Researcher: The target is dephospho-CoA kinase, the enzyme that completes coenzyme A synthesis, and our sequence may be just one domain of it. The site is mostly helical, with some strands and loops.

Target sequence: MARADGQRADRGEQAPPFVGLTGGLGAGKTTALALLRELGAATLSSDEVVHELLEQPEVVAEIAERFGERVLADGRVDRGRLAETVFADPEARRALEQILWPRVGAEVAAWRARAAAQQPPPRALVVEVPLLFEAGMEGAFDATIAVVADDSVRSERLVGRDQRALAERDRRQLPQHEKAARATFTVRNDGTIEQLRAQLSAVLATIAPCKARR

Starting minibinder, 67 residues: MSKFLKEILIFGRIYLLIFLLMIKPKNIEKIKLKPNEKAYKNYSKEEKKLFKEFIKEFEKLKKEYKK

A model of the two together, with the target as the first chain:
């Protein structure tokens, strides 16, 4: 029988809020996640998990062995070539998943273990999810954050990249104003890191107000 | 079909797996993806079909990982 009722600070033992984060291309999602981590959140980027797995030498070797050197560029997995190679072939898609899914499972489990061991406990669990609003995922989260920035600021951050290809990608996503309208919170990344940090700090204070542990 | 959407459709199953592993098991059955139709307006007919198939895969994965 637990003696948890009046003997402990029960509010400090509640599970942290599960928060989804998204933003348009060049809006600054990576910066926002880093700031949230500094502010005491546990963060996970779905795209970074995939990127880091595809950089592992043993994963590169398994992919090259199964799908051929053509999926590599400069000894590294080229996501576009890999996608083209497996797209129309169900057996190829299954083979790729057999290589990646156990490793994805292990990485998420490790992340959850680190978050559970964090001291003080995380103020929130924040997961960056591609196409969060486009796929209608918002209902699975306790709250959502949209990171937005003016078009001129986003363009400046993307200098040196193929602007036409990036515009085509952006057109296949909801516009920023629509993401902002659907999100629980919107933060603007048009200024300094300190200005963005202040907005994210206020979001965390609203989602998980501090109680007896301050 | 755009190269971007092929990448999303191929790697999107991994994103769905990450998402499912983050959801509390007791909540998995209650969660349904509700795609936003505005997101489709710039998709070709083939792209819309594949995106809907991607959303349906979430229901299959839920059944595998709920248990």
């Amino acid at each position: 029988m637990a003696r948890a009722d009046g003997q402990r600070a029960d509010r400090g033992e509640q599970a942290p809020p599960f928060v989804g984060l998204t933003g348009g291309l060049g809006a600054g999602k990576t910066t926002a996640l880093a700031l949230l981590r500094e502010l005491g959140a546990a963060t996970l980027s779905s795209d970074e998990v995939v990127h880091e797995l595809l950089e592992q030498p043993e994963v590169v070797a398994e992919i090259a062995e199964r799908f051929g050197e053509r999926v590599l560029a400069d000894g590294r997995v080229d996501r576009g070539r890999l996608a083209e190679t497996v797209f129309a072939d169900p057996e190829a898609r299954r083979a790729l998943e057999q290589i990646l899914w156990p490793r994805v499972g292990a990485e998420v489990a490790a992340w959850r273990a680190r978050a559970a061991a964090q001291q003080p406990p995380p103020r929130a669990l924040v997961v960056e999810v591609p196409l969060l609003f486009e796929a209608g995922m918002e209902g699975a989260f306790d709250a959502t954050i949209a990171v937005v920035a003016d078009d001129s600021v986003r363009s400046e951050r993307l200098v040196g990249r193929d602007q036409r290809a990036l515009a085509e990608r952006d057109r296949r996503q909801l516009p920023q104003h629509e993401k902002a309208a659907r999100a629980t919170f919107t933060v603007r990344n048009d200024g300094t890191i300190e200005q963005l940090r202040a907005q994210l700090s206020a979001v965390l204070a609203t989602i998980a107000p501090c109680k007896a542990r301050r | 079909m755009s190269k971007f959407l092929k990448e999303i459709l191929i790697f999107g199953r991994i994103y769905l797996l990450i998402f499912l592993l983050m959801i509390k098991p007791k909540n998995i059955e209650k969660i349904k993806l509700k795609p936003n139709e505005k997101a489709y307006k710039n998709y070709s007919k083939e792209e819309k079909k594949l995106f809907k198939e991607f959303i349906k895969e979430f229901e299959k994965l839920k059944k595998e990982y709920k248990k």

Modeller: All structures and binding effects discussed here are inferred by computation, not observed.

Researcher: In the binder's first helix, K3 has no steady contact, while L17 rests on the target's W101 and V104. Could K3E/L17K give a tighter hold?

Modeller: Yes, the predicted hold is tighter, and this variant becomes the working design. K17 keeps both contacts and hydrogen-bonds to W101's backbone, while E3 stays free. Lysine may suit this spot by combining a greasy stem with a polar tip.

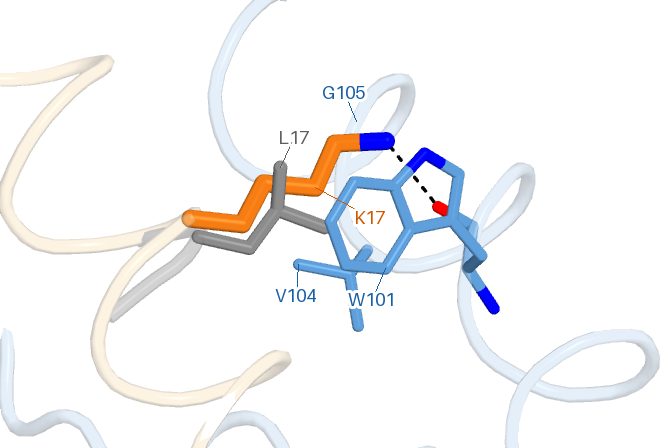
L17K beside target W101, V104 and G105, with the old side chain gray, the new one orange and target residues blue. Dashes in these pictures mark polar contacts in a single prediction; some don't hold up in repeat predictions, and the text doesn't count them.

Researcher: Binder K17 has that hydrogen bond, and loop residue L33 touches the target's M137. How does K17R/L33P alter recognition?

Modeller: Predicted recognition worsens. R17 stays on W101 but loses the bond and V104, and P33 leaves M137, only grazing target A135 and G136. Either loss could matter; positive charge at 17 seems insufficient to protect the fit.

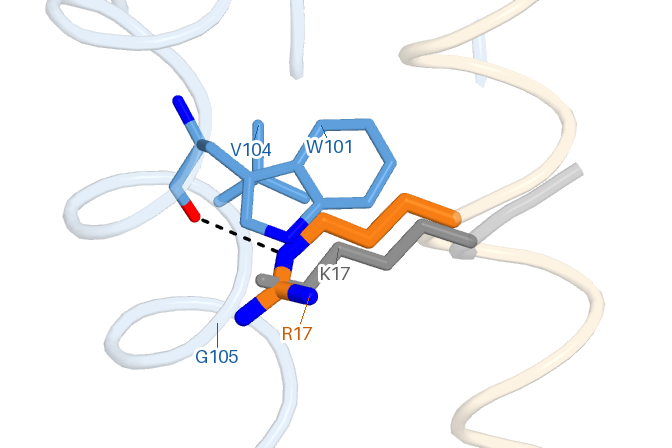
K17R with target W101, V104 and G105.

Researcher: In the first helix, L9 meets target F87 and R93. Binder Y15 lies against target S46, V50 and P130, hydrogen-bonding to D47 and R79. Does L9E/Y15E reduce affinity?

Modeller: Yes, predicted affinity falls sharply. E9 keeps only F87. E15 keeps S46 but loses the hydrogen bonds and brings negative charge close to D47. Repulsion and the missing ring are plausible causes.

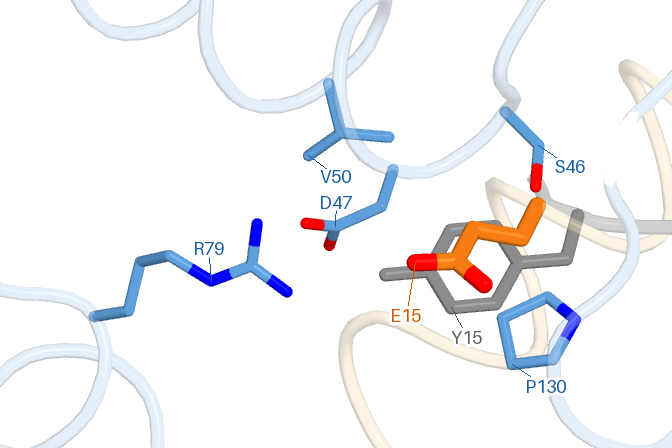
Y15E with target S46, D47, V50, R79 and P130.

Researcher: On the same helix, F4 touches target L131 and R169, and F11 sits among target V50, L96 and L100. Could F4W/F11Y tighten the hold?

Modeller: No, the modelled hold is looser. W4 adds target R172 and Q173. Y11 hydrogen-bonds to the backbone of target R79 but leaves both leucines. The hydroxyl may draw the ring out of a hydrophobic pocket, though W4 could also be responsible.

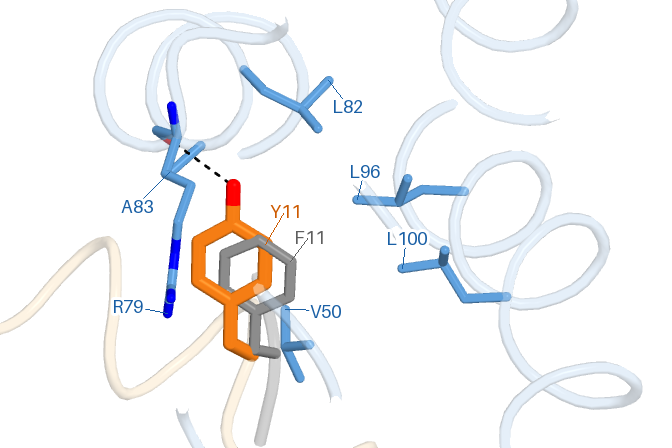
F11Y with target V50, R79, L82, A83, L96 and L100.

Researcher: M22, ending that helix, nestles among target F18, L44, W111 and V127. Binder loop residue N36 has a backbone hydrogen bond to target E134 and touches L174. What does M22G/N36D do to recognition?

Modeller: Predicted recognition is far worse, with no reliable placement of the binder, so new contacts are unknown. Glycine would empty a hydrophobic pocket and could loosen the helix, but aspartate's share is unclear.

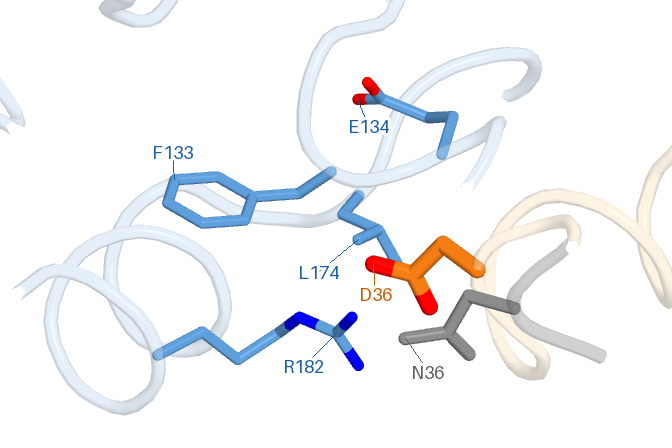
N36D, laid onto the earlier design's pose, with target F133, E134, L174 and R182.

Researcher: First-helix I18 contacts target S46, V49, V104 and V108. Binder Y43, in a loop, leans on target R172 and hydrogen-bonds to its backbone. Does I18K/Y43L lower affinity?

Modeller: Yes, expected affinity drops steeply, and again the binder's position is uncertain. Lysine would put a charge among valines, and leucine has no hydroxyl for the bond to R172. Either could be costly.

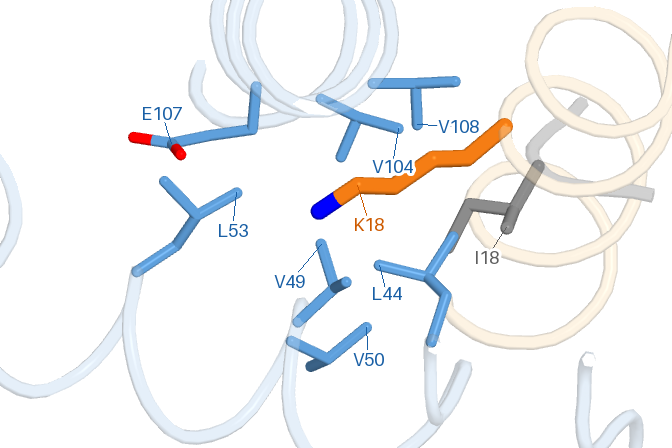
I18K, laid onto the earlier design's pose, with target L44, V49, V50, L53, V104, E107 and V108.

Researcher: First-helix K6 forms a salt bridge with target E84 and touches F87, while binder Y43 has its bond to R172. Could K6I/Y43F strengthen the hold?

Modeller: No, the predicted hold is much looser. I6 touches target A83 and F87 but cannot pair with E84, and F43 only brushes R172. Both replacements remove polar links that probably help position the binder.

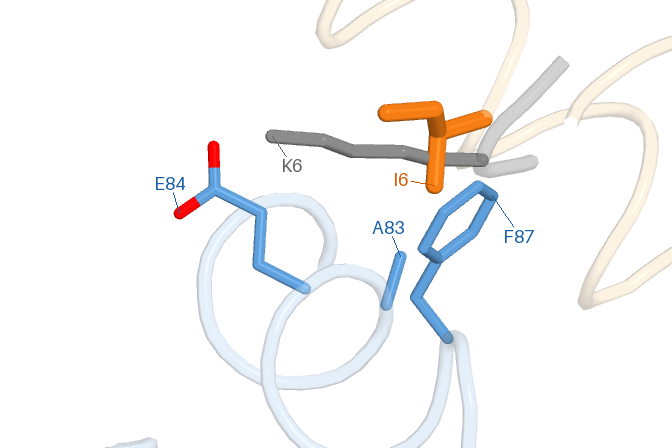
K6I with target A83, E84 and F87.

Researcher: First-helix L21 touches target V108, with a backbone hydrogen bond to R112. Binder loop residue K32 just skims target G136. How does L21W/K32Q affect recognition?

Modeller: It worsens in the prediction. W21 and Q32 keep the same partners, so their contacts don't explain the decline. Elsewhere, binder F11 loses target L100 and binder I14 loses W101, perhaps because the larger ring shifts the helix.

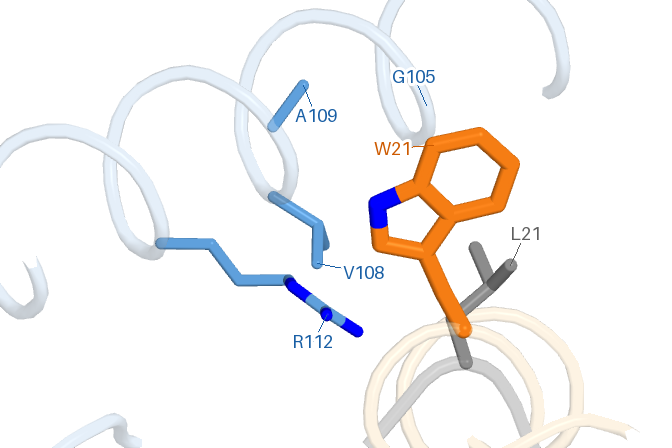
L21W with target G105, V108, A109 and R112.

Researcher: Binder loop residue I23 rests on target A140, and E47, in the last helix, pairs with target R172. Does I23N/E47V cost affinity?

Modeller: Yes, a great deal of predicted affinity. N23 meets target F18 instead, and V47 has no lasting contact. Losing the salt bridge and making a hydrophobic contact polar could both contribute.

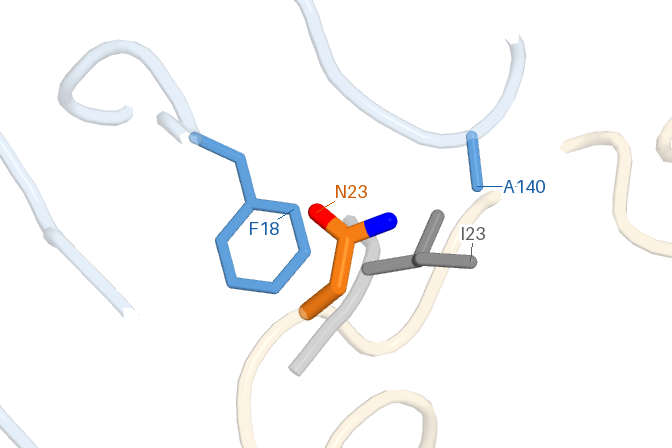
I23N with target F18 and A140.

Researcher: Binder K17 lies against target W101 and V104, and last-helix F51 covers target L131, E134 and A135. Could K17S/F51L give a firmer hold?

Modeller: No, the computed hold is far weaker. S17 hardly reaches its partners and loses the hydrogen bond, while L51 makes no steady contact. Both side chains may be too small to span the gap.

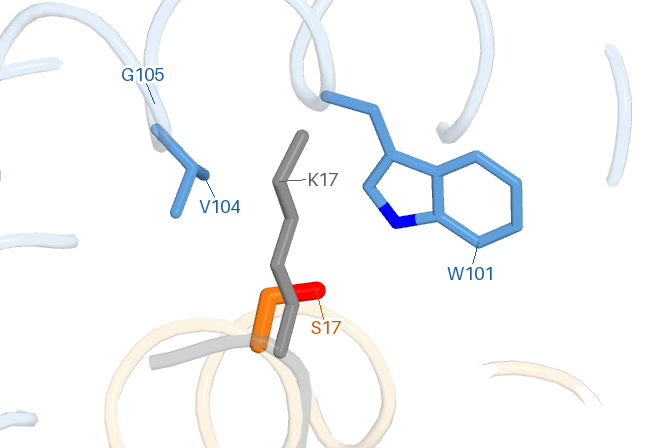
K17S with target W101, V104 and G105.

Researcher: First-helix I10 touches target A83, V86 and F87, and binder M22 fills the pocket of target F18, L44, W111 and V127. How does I10V/M22L change recognition?

Modeller: Predicted recognition improves, and this becomes the working design. V10 keeps the same partners. L22 trades target L44 for V108 and gains a backbone hydrogen bond to R112. Leucine may fill the pocket with less flexibility than methionine, though neither replacement is isolated.

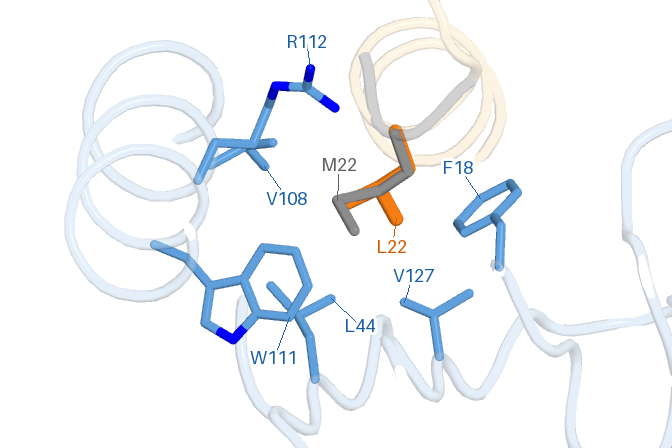
M22L with target F18, L44, V108, W111, R112 and V127.

Researcher: Near the binder's start, S2 grazes target R172, and first-helix L16 grazes target M137. Does S2W/L16Y reduce affinity?

Modeller: Yes, predicted affinity decreases greatly. Y16 settles against M137, and W2 still only grazes R172. Elsewhere, binder M1 loses target F87, and binder E7 loses its salt bridge to R79. The added bulk may disturb the helix's seating.

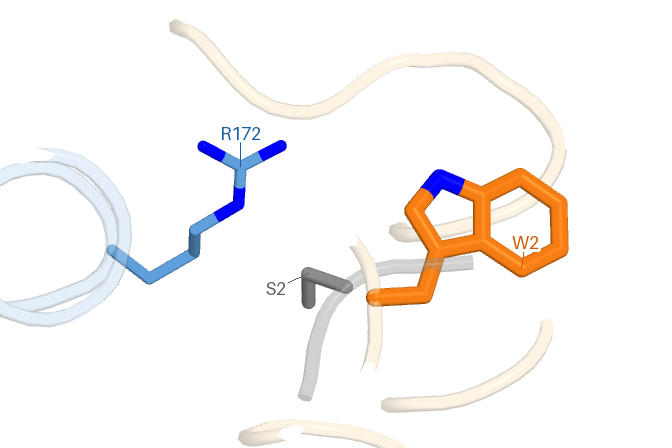
S2W with target R172.

Researcher: In the binder's loop, L33 contacts target M137, and K34 makes backbone hydrogen bonds with target A135 and G136. Could L33P/K34R tighten the hold?

Modeller: No, the modelled hold loosens greatly. P33 again leaves M137, and R34 loses the backbone bonds. Since arginine has the same backbone groups as lysine, proline may be bending the loop away. Both variants containing it fare worse, though each has another replacement.

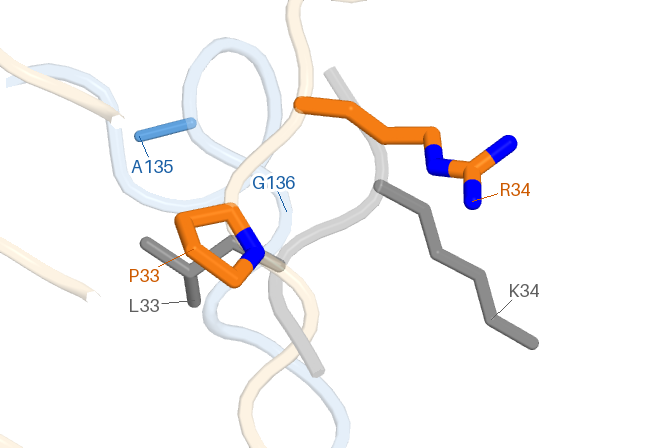
K34R and L33P, with the old binder laid onto the new pose, beside target A135 and G136.

Researcher: Binder N36 bonds to the backbone of target E134 and touches L174, while last-helix F54 meets target L131. What does N36T/F54H do to recognition?

Modeller: Predicted recognition deteriorates badly. T36 loses the bond and L174, and H54 has no stable contact. Threonine's branching may distort the loop, and histidine is probably too polar a partner for L131.

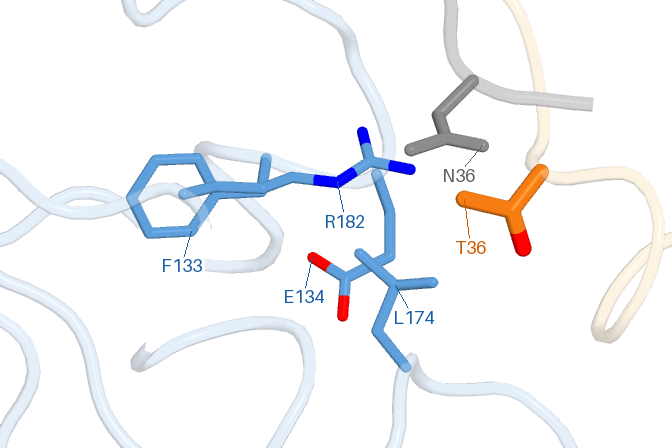
N36T with target F133, E134, L174 and R182.

Researcher: Binder V10 sits against target A83, V86 and F87, and N36 has those links to E134 and L174. Does V10E/N36F lower affinity?

Modeller: Yes, computed affinity seems to decrease. Both keep their contacts; E10 adds a salt bridge to target R93, and F36 reaches target R182. However, binder K6 loses its bridge to E84, and binder L9 loses R93. Those losses, or the cost of partly burying glutamate, may outweigh the gains.

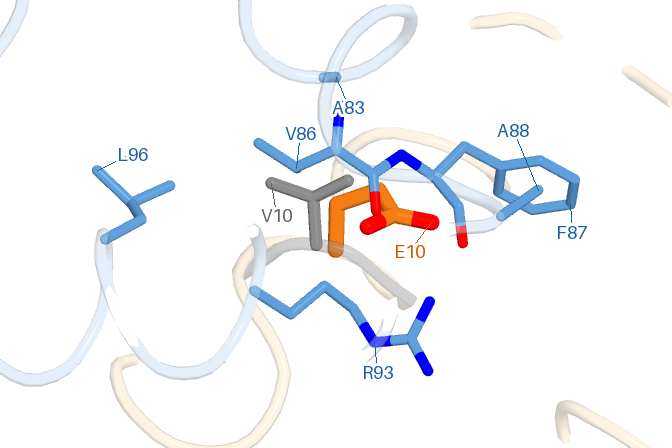
V10E with target A83, V86, F87, A88, R93 and L96.

Researcher: First-helix L5 only brushes target R172, and binder N36 still links to E134 and L174. Could L5F/N36E give a tighter hold?

Modeller: Yes, a tighter hold is predicted, making this the working design. F5 lies against R172. E36 keeps the backbone bond and L174, and adds a salt bridge to target R182. Binder K24 also pairs with target D142. Glutamate may offer both the reach and the charge for R182, but F5 could share the credit.

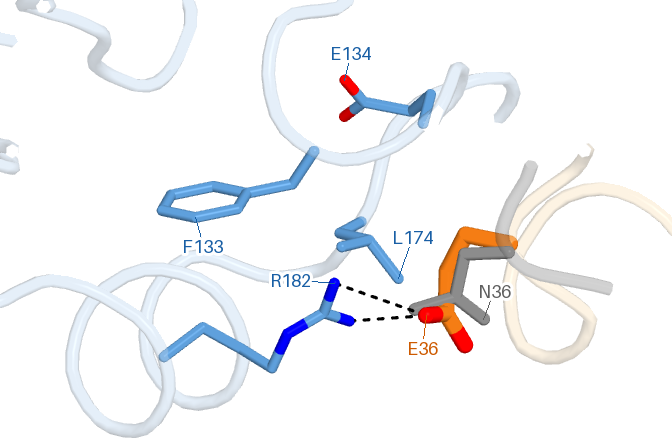
N36E with target F133, E134, L174 and R182.

Researcher: Binder S2 skims target E168 and R172, and loop residue I31 touches target A140. How does S2Q/I31V alter recognition?

Modeller: Predicted recognition is much worse. Q2 has no steady contact, while V31 keeps A140, which explains little. Binder M1 loses target F87, and binder F4 loses L131 and R169, suggesting that the start of the helix shifts.

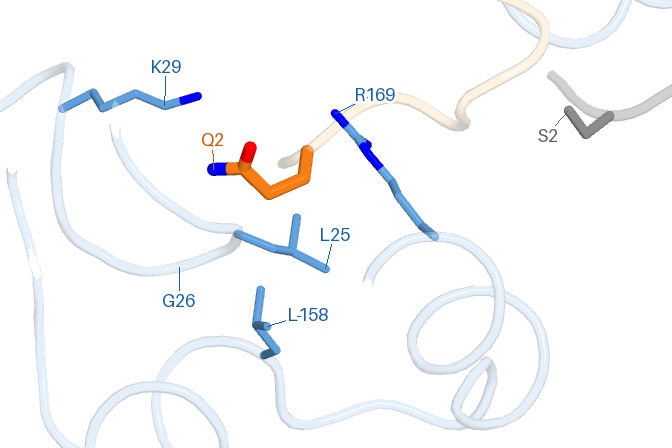
S2Q, with the old binder laid onto the new pose, beside target L25, G26, K29, L158 and R169.

Researcher: Which design is best overall?

Modeller: The one carrying K3E/L5F/I10V/L17K/M22L/N36E. It is predicted to bind far better than the start, with a confidently modelled interface.

Final sequence: MSEFFKEILVFGRIYLKIFLLLIKPKNIEKIKLKPEEKAYKNYSKEEKKLFKEFIKEFEKLKKEYKK

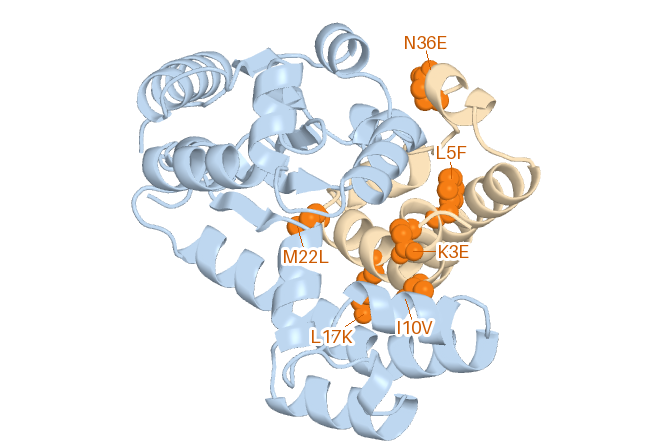
The final complex, with the target pale blue, the binder pale orange and side chains that differ from the start as orange spheres.

Researcher: What does this target want from a binder?

Modeller: The predictions favor a long helix with a hydrophobic face: binder V10 against target F87, F11 by V50 and L100, I18 among valines, and L22 against W111. Polar groups belong where they have partners, with binder Y15 bonding to D47 and R79, K17 to W101's backbone, and K6 pairing with E84.

Beyond that helix, they favor leucine at 33 and a loop that bonds through its backbone to target E134 through G136. Binder E36 pairs with R182, Y43 and E47 hold R172, and phenylalanines at 51 and 54 cover the surface around L131 and A135.

Because replacements come in pairs, individual effects remain inferences. The predictions discourage charge at binder positions 10, 15 and 18, glycine at 22, proline at 33, larger residues at 2 and 21, and removing the hydroxyl at 43. Added contacts seem to help only when the existing fit survives.